Shaping a minibinder against a DUF7079 protein

The target is a DUF7079 domain-containing protein from Xanthomonadales, possibly a single domain of it: MTETARERVWMALSELYLDTETDGFIAPCARVLAQSPFSRDELAQIWLDEVHPVLSYNLLAPAGVWDGFDRDWLCAEIRRQPRGWRARLQPAWWLRRADMRRRWSQLDAIIADLRSPAASD

The starting design is an 89-residue minibinder: MEREVDEALRAADDFLRRSLSPEKYERFRRARPKMRDHIREALSTPGGPEAFHEAMRISAPQNSNPGVLARLADRMKPLLAELQRRRRR

Predicted complex (target, then binder):
């Protein structure tokens, strides 16, 4: 099955939820997101509403996934998620939101820099 | 305490070095400090070895290497239980 642009974004964001040190994954993640066809606002929404509710509990697991999330499992699980404001009804949506905002600020700044006309020159 | 944690971590490390590709083993090496913390918690808590095993069983099918992680879980359960008993002596 051909991987869609949205699936590439999901997989890149998933690396930030691994049960390991993930600071080194921020720049590679931002590069994938910057190459996607999505606006920065769309990328924030994909992360907050589609990826975070599926994976946020891995951040608290007593033995979480550290090797990498399986693509077929992750994509199927994200597709089962509630859409729109109903995503907020999931307790997982609310988990670790301050940390998520901090990391989003880091990613967003890098994406904006990579997409700027000066960088493309 | 740290001696038992080191013994358990070494066993996991040895198994994974033999069982994973070099690229995947490098991912474990980066995760090793957190695995150490999880092992310490498991050895420090009544029922901890069982909870560690259950968490690994739940997460294994979410992994890109589910078979390896399931086998690691099964290897670690009796070891952690034995090390926890030794600590109480």
């Amino acid at each position: 099955m051909t991987e869609t642009a949205r699936e590439r974004v999901w997989m890149a964001l998933s690396e930030l939820y691994l049960d390991t040190e993930t600071d080194g994954f921020i720049a590679p993640c931002a590069r994938v997101l910057a190459q996607s066809p999505f606006s920065r606002d769309e990328l924030a929404q994909i992360w907050l509403d589609e990826v975070h509710p599926v994976l946020s509990y891995n951040l608290l697991a007593p033995a979480g996934v550290w090797d990498g999330f399986d693509r077929d499992w992750l994509c199927a699980e994200i597709r089962r998620q509630p859409r729109g404001w109903r995503a907020r009804l999931q307790p997982a949506w609310w988990l670790r939101r301050a940390d998520m905002r901090r990391r989003w600020s880091q990613l967003d700044a890098i994406i904006a820099d990579l997409r700027s006309p000066a960088a493309s020159d | 305490m740290e001696r038992e944690v080191d013994e358990a971590l070494r066993a996991a490390d040895d198994f994974l070095r033999r069982s994973l590709s070099p690229e995947k083993y490098e991912r474990f090496r980066r995760a090793r400090p957190k695995m150490r913390d999880h092992i310490r918690e498991a050895l420090s808590t009544p029922g901890g070895p069982e909870a560690f095993h259950e968490a690994m069983r739940i997460s294994a099918p979410q992994n890109s290497n589910p078979g390896v992680l399931a086998r690691l879980a099964d290897r670690m359960k009796p070891l952690l239980a034995e090390l926890q008993r030794r600590r109480r002596r």

The site consists mainly of two target loops, L18 to E21 and A61 to D70, bordered by helical residues such as E15 and W73. All structures and binding effects here come from computation, not laboratory measurement. Each round makes substitutions in the working design, the best binder so far, and is judged against it.

Binder M35, in helix 2, only grazes target W66. Does M35G make the binder less effective? Yes, it is predicted to be far less effective. No reliable complex emerges. So light a contact hardly explains this, but glycine may destabilize the helix.

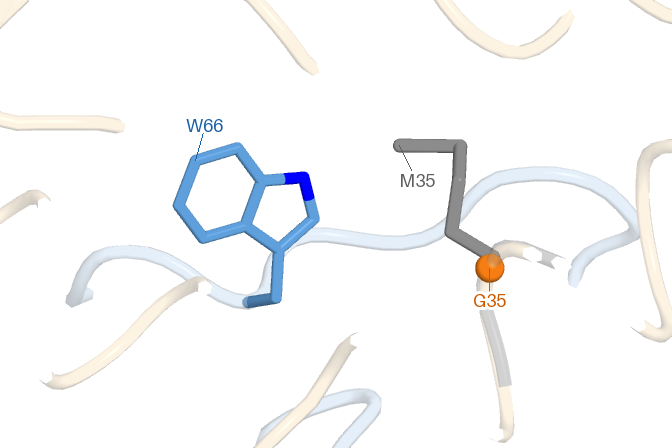
M35G, overlaid on the earlier pose, is shown by target W66, with the old side chain gray, the new orange and the target blue. These views use one predicted model apiece and draw its polar contacts as dashes; the description keeps to bonds found in a majority of the models.

Binder A31, in helix 2, nestles against target T20 and W66, its backbone hydrogen-bonding to T20. Is the A31V variant predicted to bind more strongly? No, far more weakly. Its placement becomes uncertain, perhaps because branched valine is too bulky for this space.

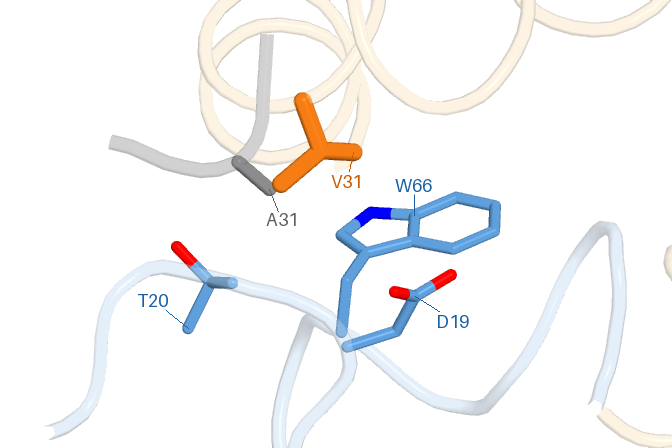
A31V is shown with target D19, T20 and W66.

Binder loop residue N63 rests on target V65, and L69, in helix 4, on target W66. Would N63K with L69V bind less well? Yes, much less well in the prediction, which finds no dependable arrangement. Lysine may crowd the loop or valine fall short of W66; the effects cannot be separated.

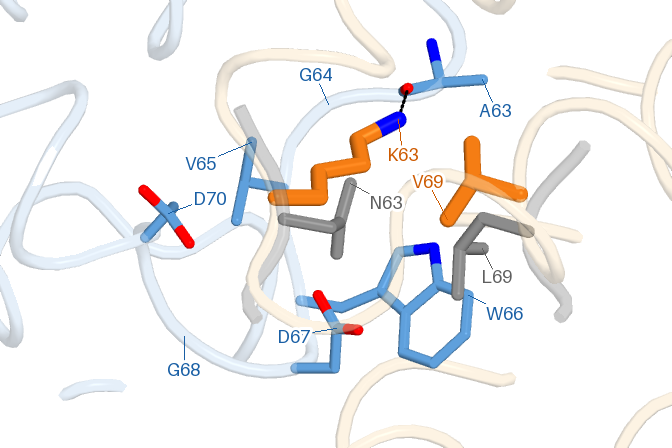
N63K and L69V are shown along target A63 to G68.

Binder R27, in helix 2, forms a salt bridge with target E15, lies against target D67 and hydrogen-bonds to its backbone. Is R27H a predicted improvement? No, a regression. Histidine hydrogen-bonds to D67 but loses the salt bridge, suggesting that arginine's reach and charge matter. Binder L20 also leaves target W66.

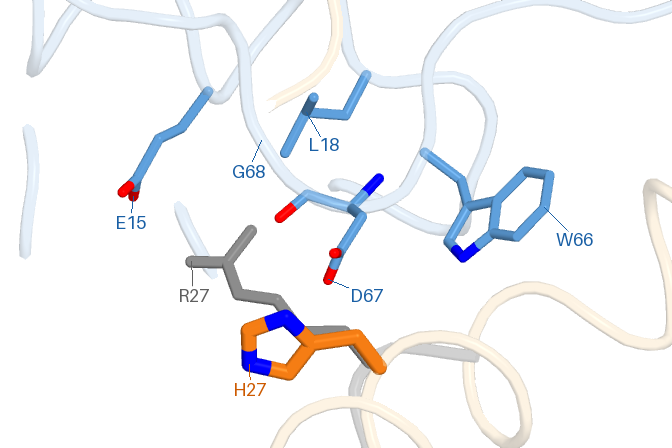
R27H is shown with target E15, W66 and D67.

Binder loop residue S64 hydrogen-bonds to target D67 and pairs backbones with target G68. What is S64Q likely to do to binding? It is predicted to enhance it greatly, and it enters the working design. Glutamine gives up the D67 bond but keeps the pairing, lies across G68 and F69, and hydrogen-bonds to the F69 backbone. Its extra length probably lets it grip more of the target loop.

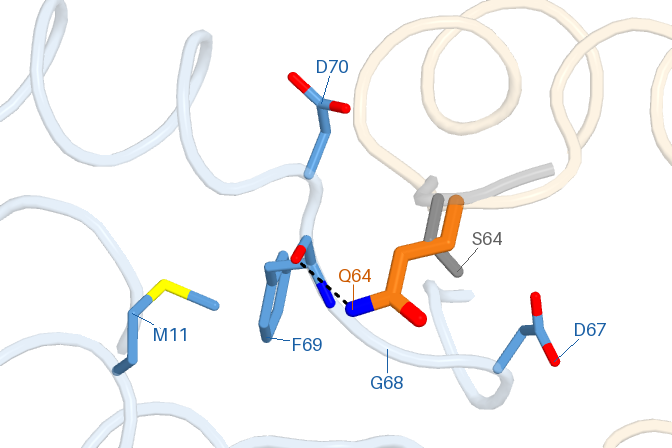
S64Q is shown with target D67, G68 and F69.

Binder M56, in helix 3, brushes target A63, while Q64 holds target G68 and F69. Is computed binding lower or higher after M56I and Q64V? Lower. Isoleucine settles onto A63, and valine onto D67 and G68, but the F69 contacts vanish. That loss is a plausible cause, though neither substitution is tested alone.

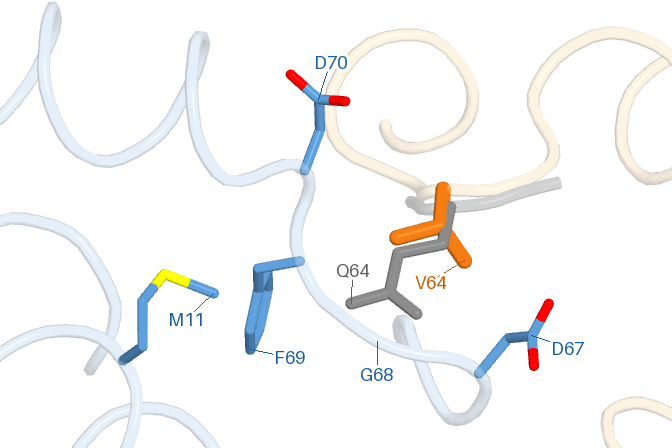
Q64V is shown with target D67, G68 and F69.

Binder Q62, in helix 3, leans on target W73 and pairs backbones with target D70. Does Q62V make the binder less effective? No, it is predicted to be about equally effective, and is not adopted. Valine keeps both contacts, so glutamine's amide seems dispensable.

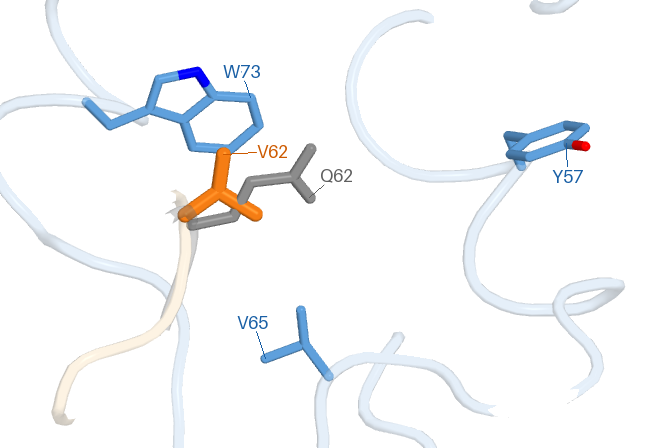
Q62V is shown with target Y57, V65 and W73.

Binder K34, in helix 2, touches target T20, and N63 touches target V65. Is the variant with K34E and N63R predicted to bind more strongly? No, far more weakly. No credible complex forms in the model. Glutamate may be repelled by target D19 and E21, or a long side chain may fit poorly at 63.

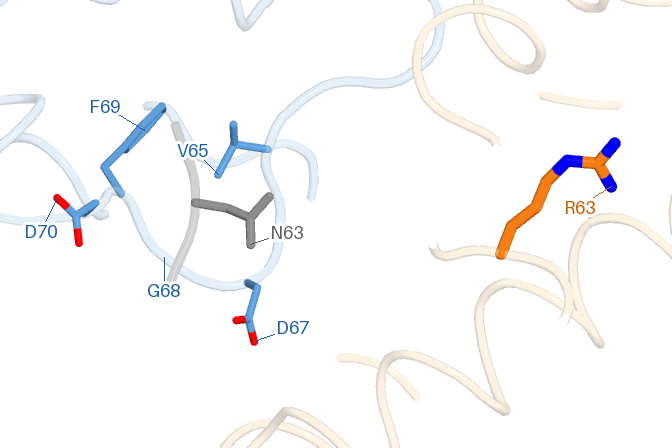
N63R, overlaid on the earlier pose, is shown near target V65 and D67.

Binder F52, in helix 3, sits against target A63. Would F52L bind less well? No, it is expected to bind about as well, and phenylalanine stays. Leucine only skims target P62 and A63, so close aromatic packing here appears to add little.

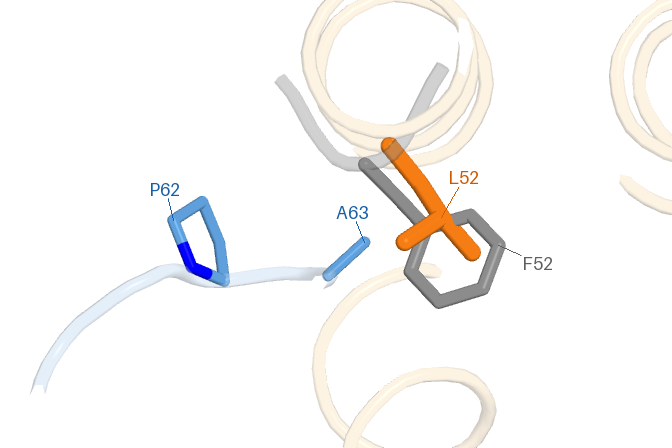
F52L is shown with target P62 and A63.

Binder Q64 lies on target G68 and F69 and hydrogen-bonds to both backbones. Does Q64R represent an improvement? No, a predicted regression. Arginine keeps those bonds and adds a salt bridge to target E15, but no longer lies against F69. Binder L20 and K24 also lose contacts with target W66 and D67, respectively. Close fit seems to outweigh the added charge pair.

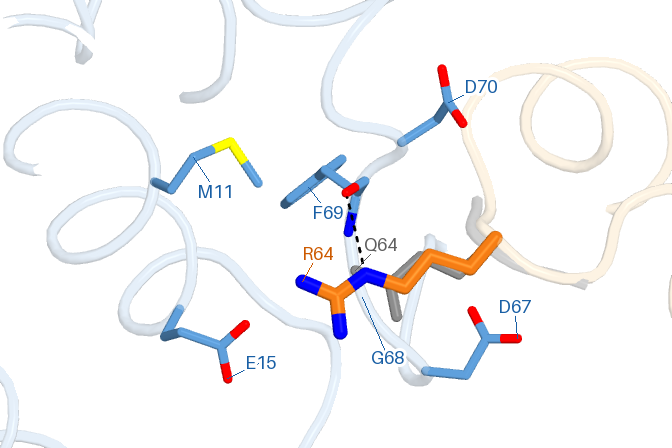
Q64R is shown with target E15, G68 and F69.

Binder A55, in helix 3, fits against target P62 and A63. What is A55G likely to do to binding? The prediction is a sharp drop. Glycine scarcely reaches either residue, and removing the methyl group probably both leaves a gap and loosens the helix.

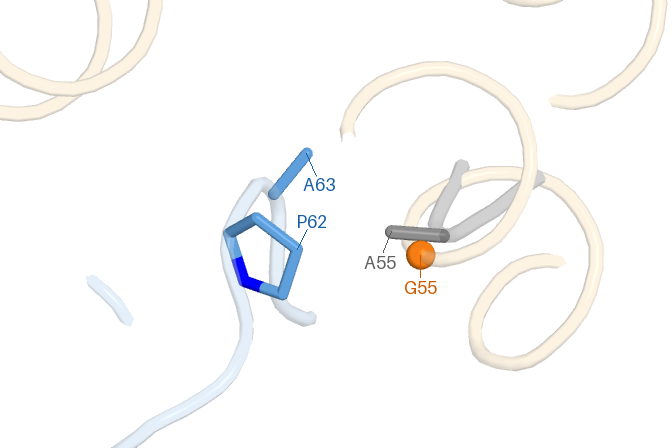
A55G is shown with target P62 and A63.

Binder R30, in helix 2, lies on target F25 and hydrogen-bonds through its backbone to target T20; binder loop residue N65 hydrogen-bonds to target D67. Is modelled binding lower or higher after R30F and N65D? Much lower. Phenylalanine keeps only the backbone bond, and aspartate puts a negative charge beside D67. Repulsion is a likely contributor, though either substitution could be responsible.

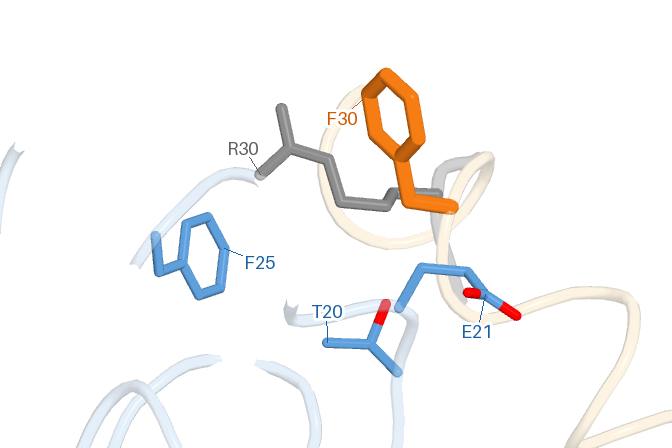
R30F is shown with target T20, E21 and F25.

Binder Q64 grips target G68 and F69, and N65 hydrogen-bonds to target D67. Do Q64V and N65H make the binder less effective? Yes, according to the prediction. Valine again misses F69, and histidine makes only glancing contact with D67. Both losses may contribute.

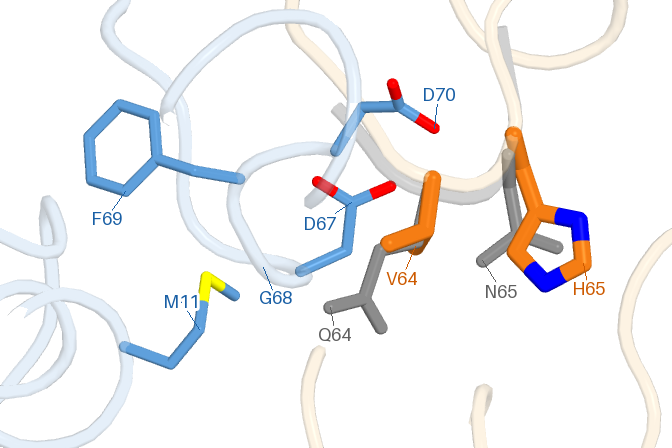
Q64V and N65H are shown with target D67, G68 and F69.

Binder H38, in helix 2, lies against target D19, P62 and A63, hydrogen-bonding to D19 and the P62 backbone; Q64 holds target G68 and F69. Is the variant with H38R and Q64M predicted to bind more strongly? No, far more weakly, with no trustworthy placement. Arginine may not fit where histidine bridges the two loops, and methionine lacks glutamine's hydrogen-bonding amide.

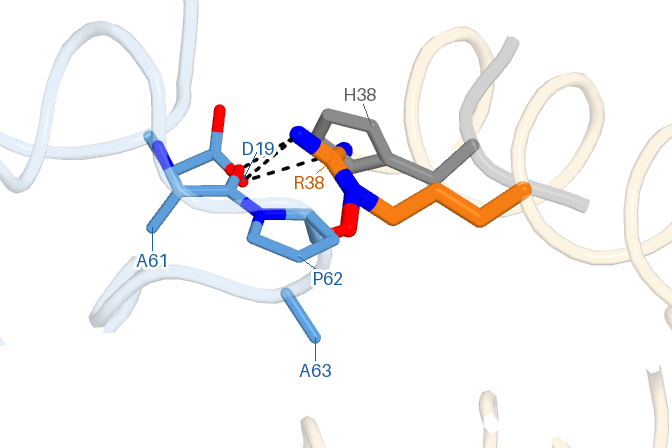
H38R is shown with target D19, P62 and A63.

Binder R27 engages target E15 and D67, while R30 touches target T20 and F25. Would R27E with R30D bind less well? Yes, far less well by prediction. The model cannot settle on a complex. Two positive charges turn negative beside an acidic surface, which probably repels them.

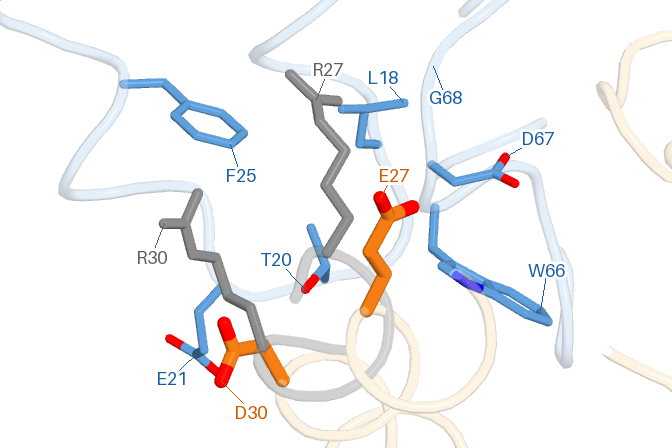
R27E and R30D are shown with target T20, E21, F25 and D67.

Binder R30 contacts target T20 and F25, and Q62 contacts target D70 and W73. Does R30G with Q62R represent an improvement? Yes, a predicted improvement, and both join the working design. Glycine keeps the backbone bond to T20 but leaves F25, while arginine preserves both of glutamine's contacts. Binder S59 now reaches target G64. These contacts do not clearly explain the gain, and neither substitution can take sole credit.

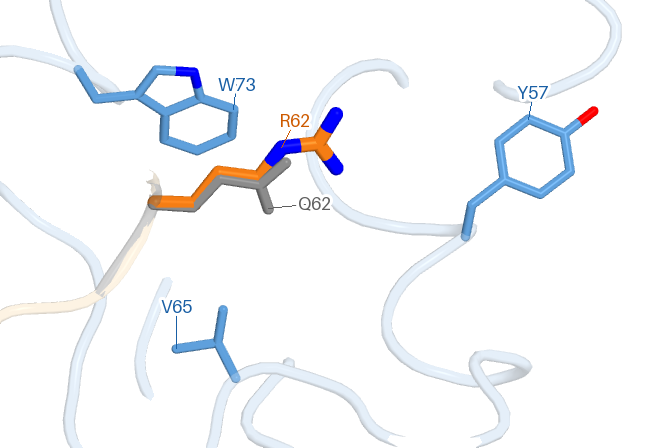
Q62R is shown with target Y57, V65 and W73.

Binder N63 now rests on target V65 and D67. What is N63S likely to do to binding? It is predicted to enhance it, and is carried forward. Serine touches only V65, but binder S59 now meets V65 too, and the Q64 backbone gains a hydrogen bond to D67. The smaller side chain may let its neighbors settle closer.

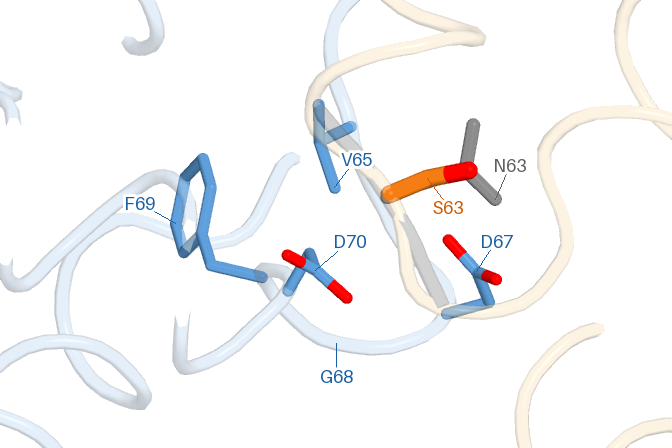
N63S is shown with target V65, D67 and G68.

Binder K24, in helix 2, hydrogen-bonds to the target D67 backbone, and A55 fits against target P62 and A63. Is predicted binding lower or higher after K24E and A55K? Lower. Glutamate loses its bond and merely brushes target W66. Lysine keeps alanine's contacts and hydrogen-bonds to the target L60 backbone, but binder S59 loses its hold on target A63 and V65. Charge reversal near D67, crowding at 55, or both could be the cause.

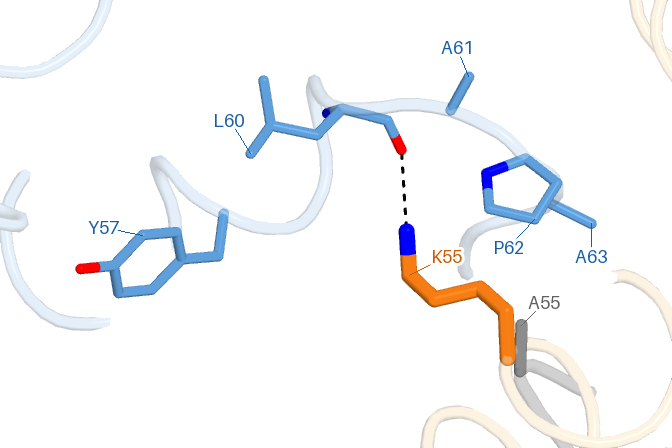
A55K is shown with target L60, P62 and A63.

The best design overall carries R30G, Q62R, N63S and S64Q, has a confidently modelled interface, and is predicted to bind far better than the start: MEREVDEALRAADDFLRRSLSPEKYERFRGARPKMRDHIREALSTPGGPEAFHEAMRISAPRSQNPGVLARLADRMKPLLAELQRRRRR

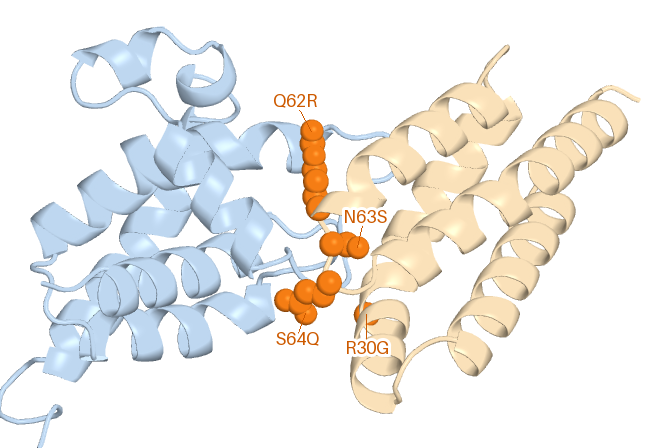
The final complex is shown with the target pale blue, the binder pale orange and the changed side chains as orange spheres.

What does this target want from a binder? The predictions favor a hydrophobic cradle for target W66, made of binder L16, L20, F28, A31, M35 and L69. They favor small side chains in tight places: alanine at binder positions 31 and 55, and serine at 63. Glutamine at 64 brings the clearest gain, probably by both lying on and hydrogen-bonding to target F69. The target's acidic residues suit arginine at binder position 27, facing E15, with K24 and N65 bonding to D67 and H38 to D19, though those three are only ever changed in pairs of substitutions. Binder positions 52 and 62 are more tolerant.

The predictions disfavor glycine at binder positions 35 and 55, valine at 31, histidine at 27 and arginine at 64. Less certainly, since the evidence comes from paired substitutions, they argue against long side chains at 63 and new negative charges facing the target's acidic loops.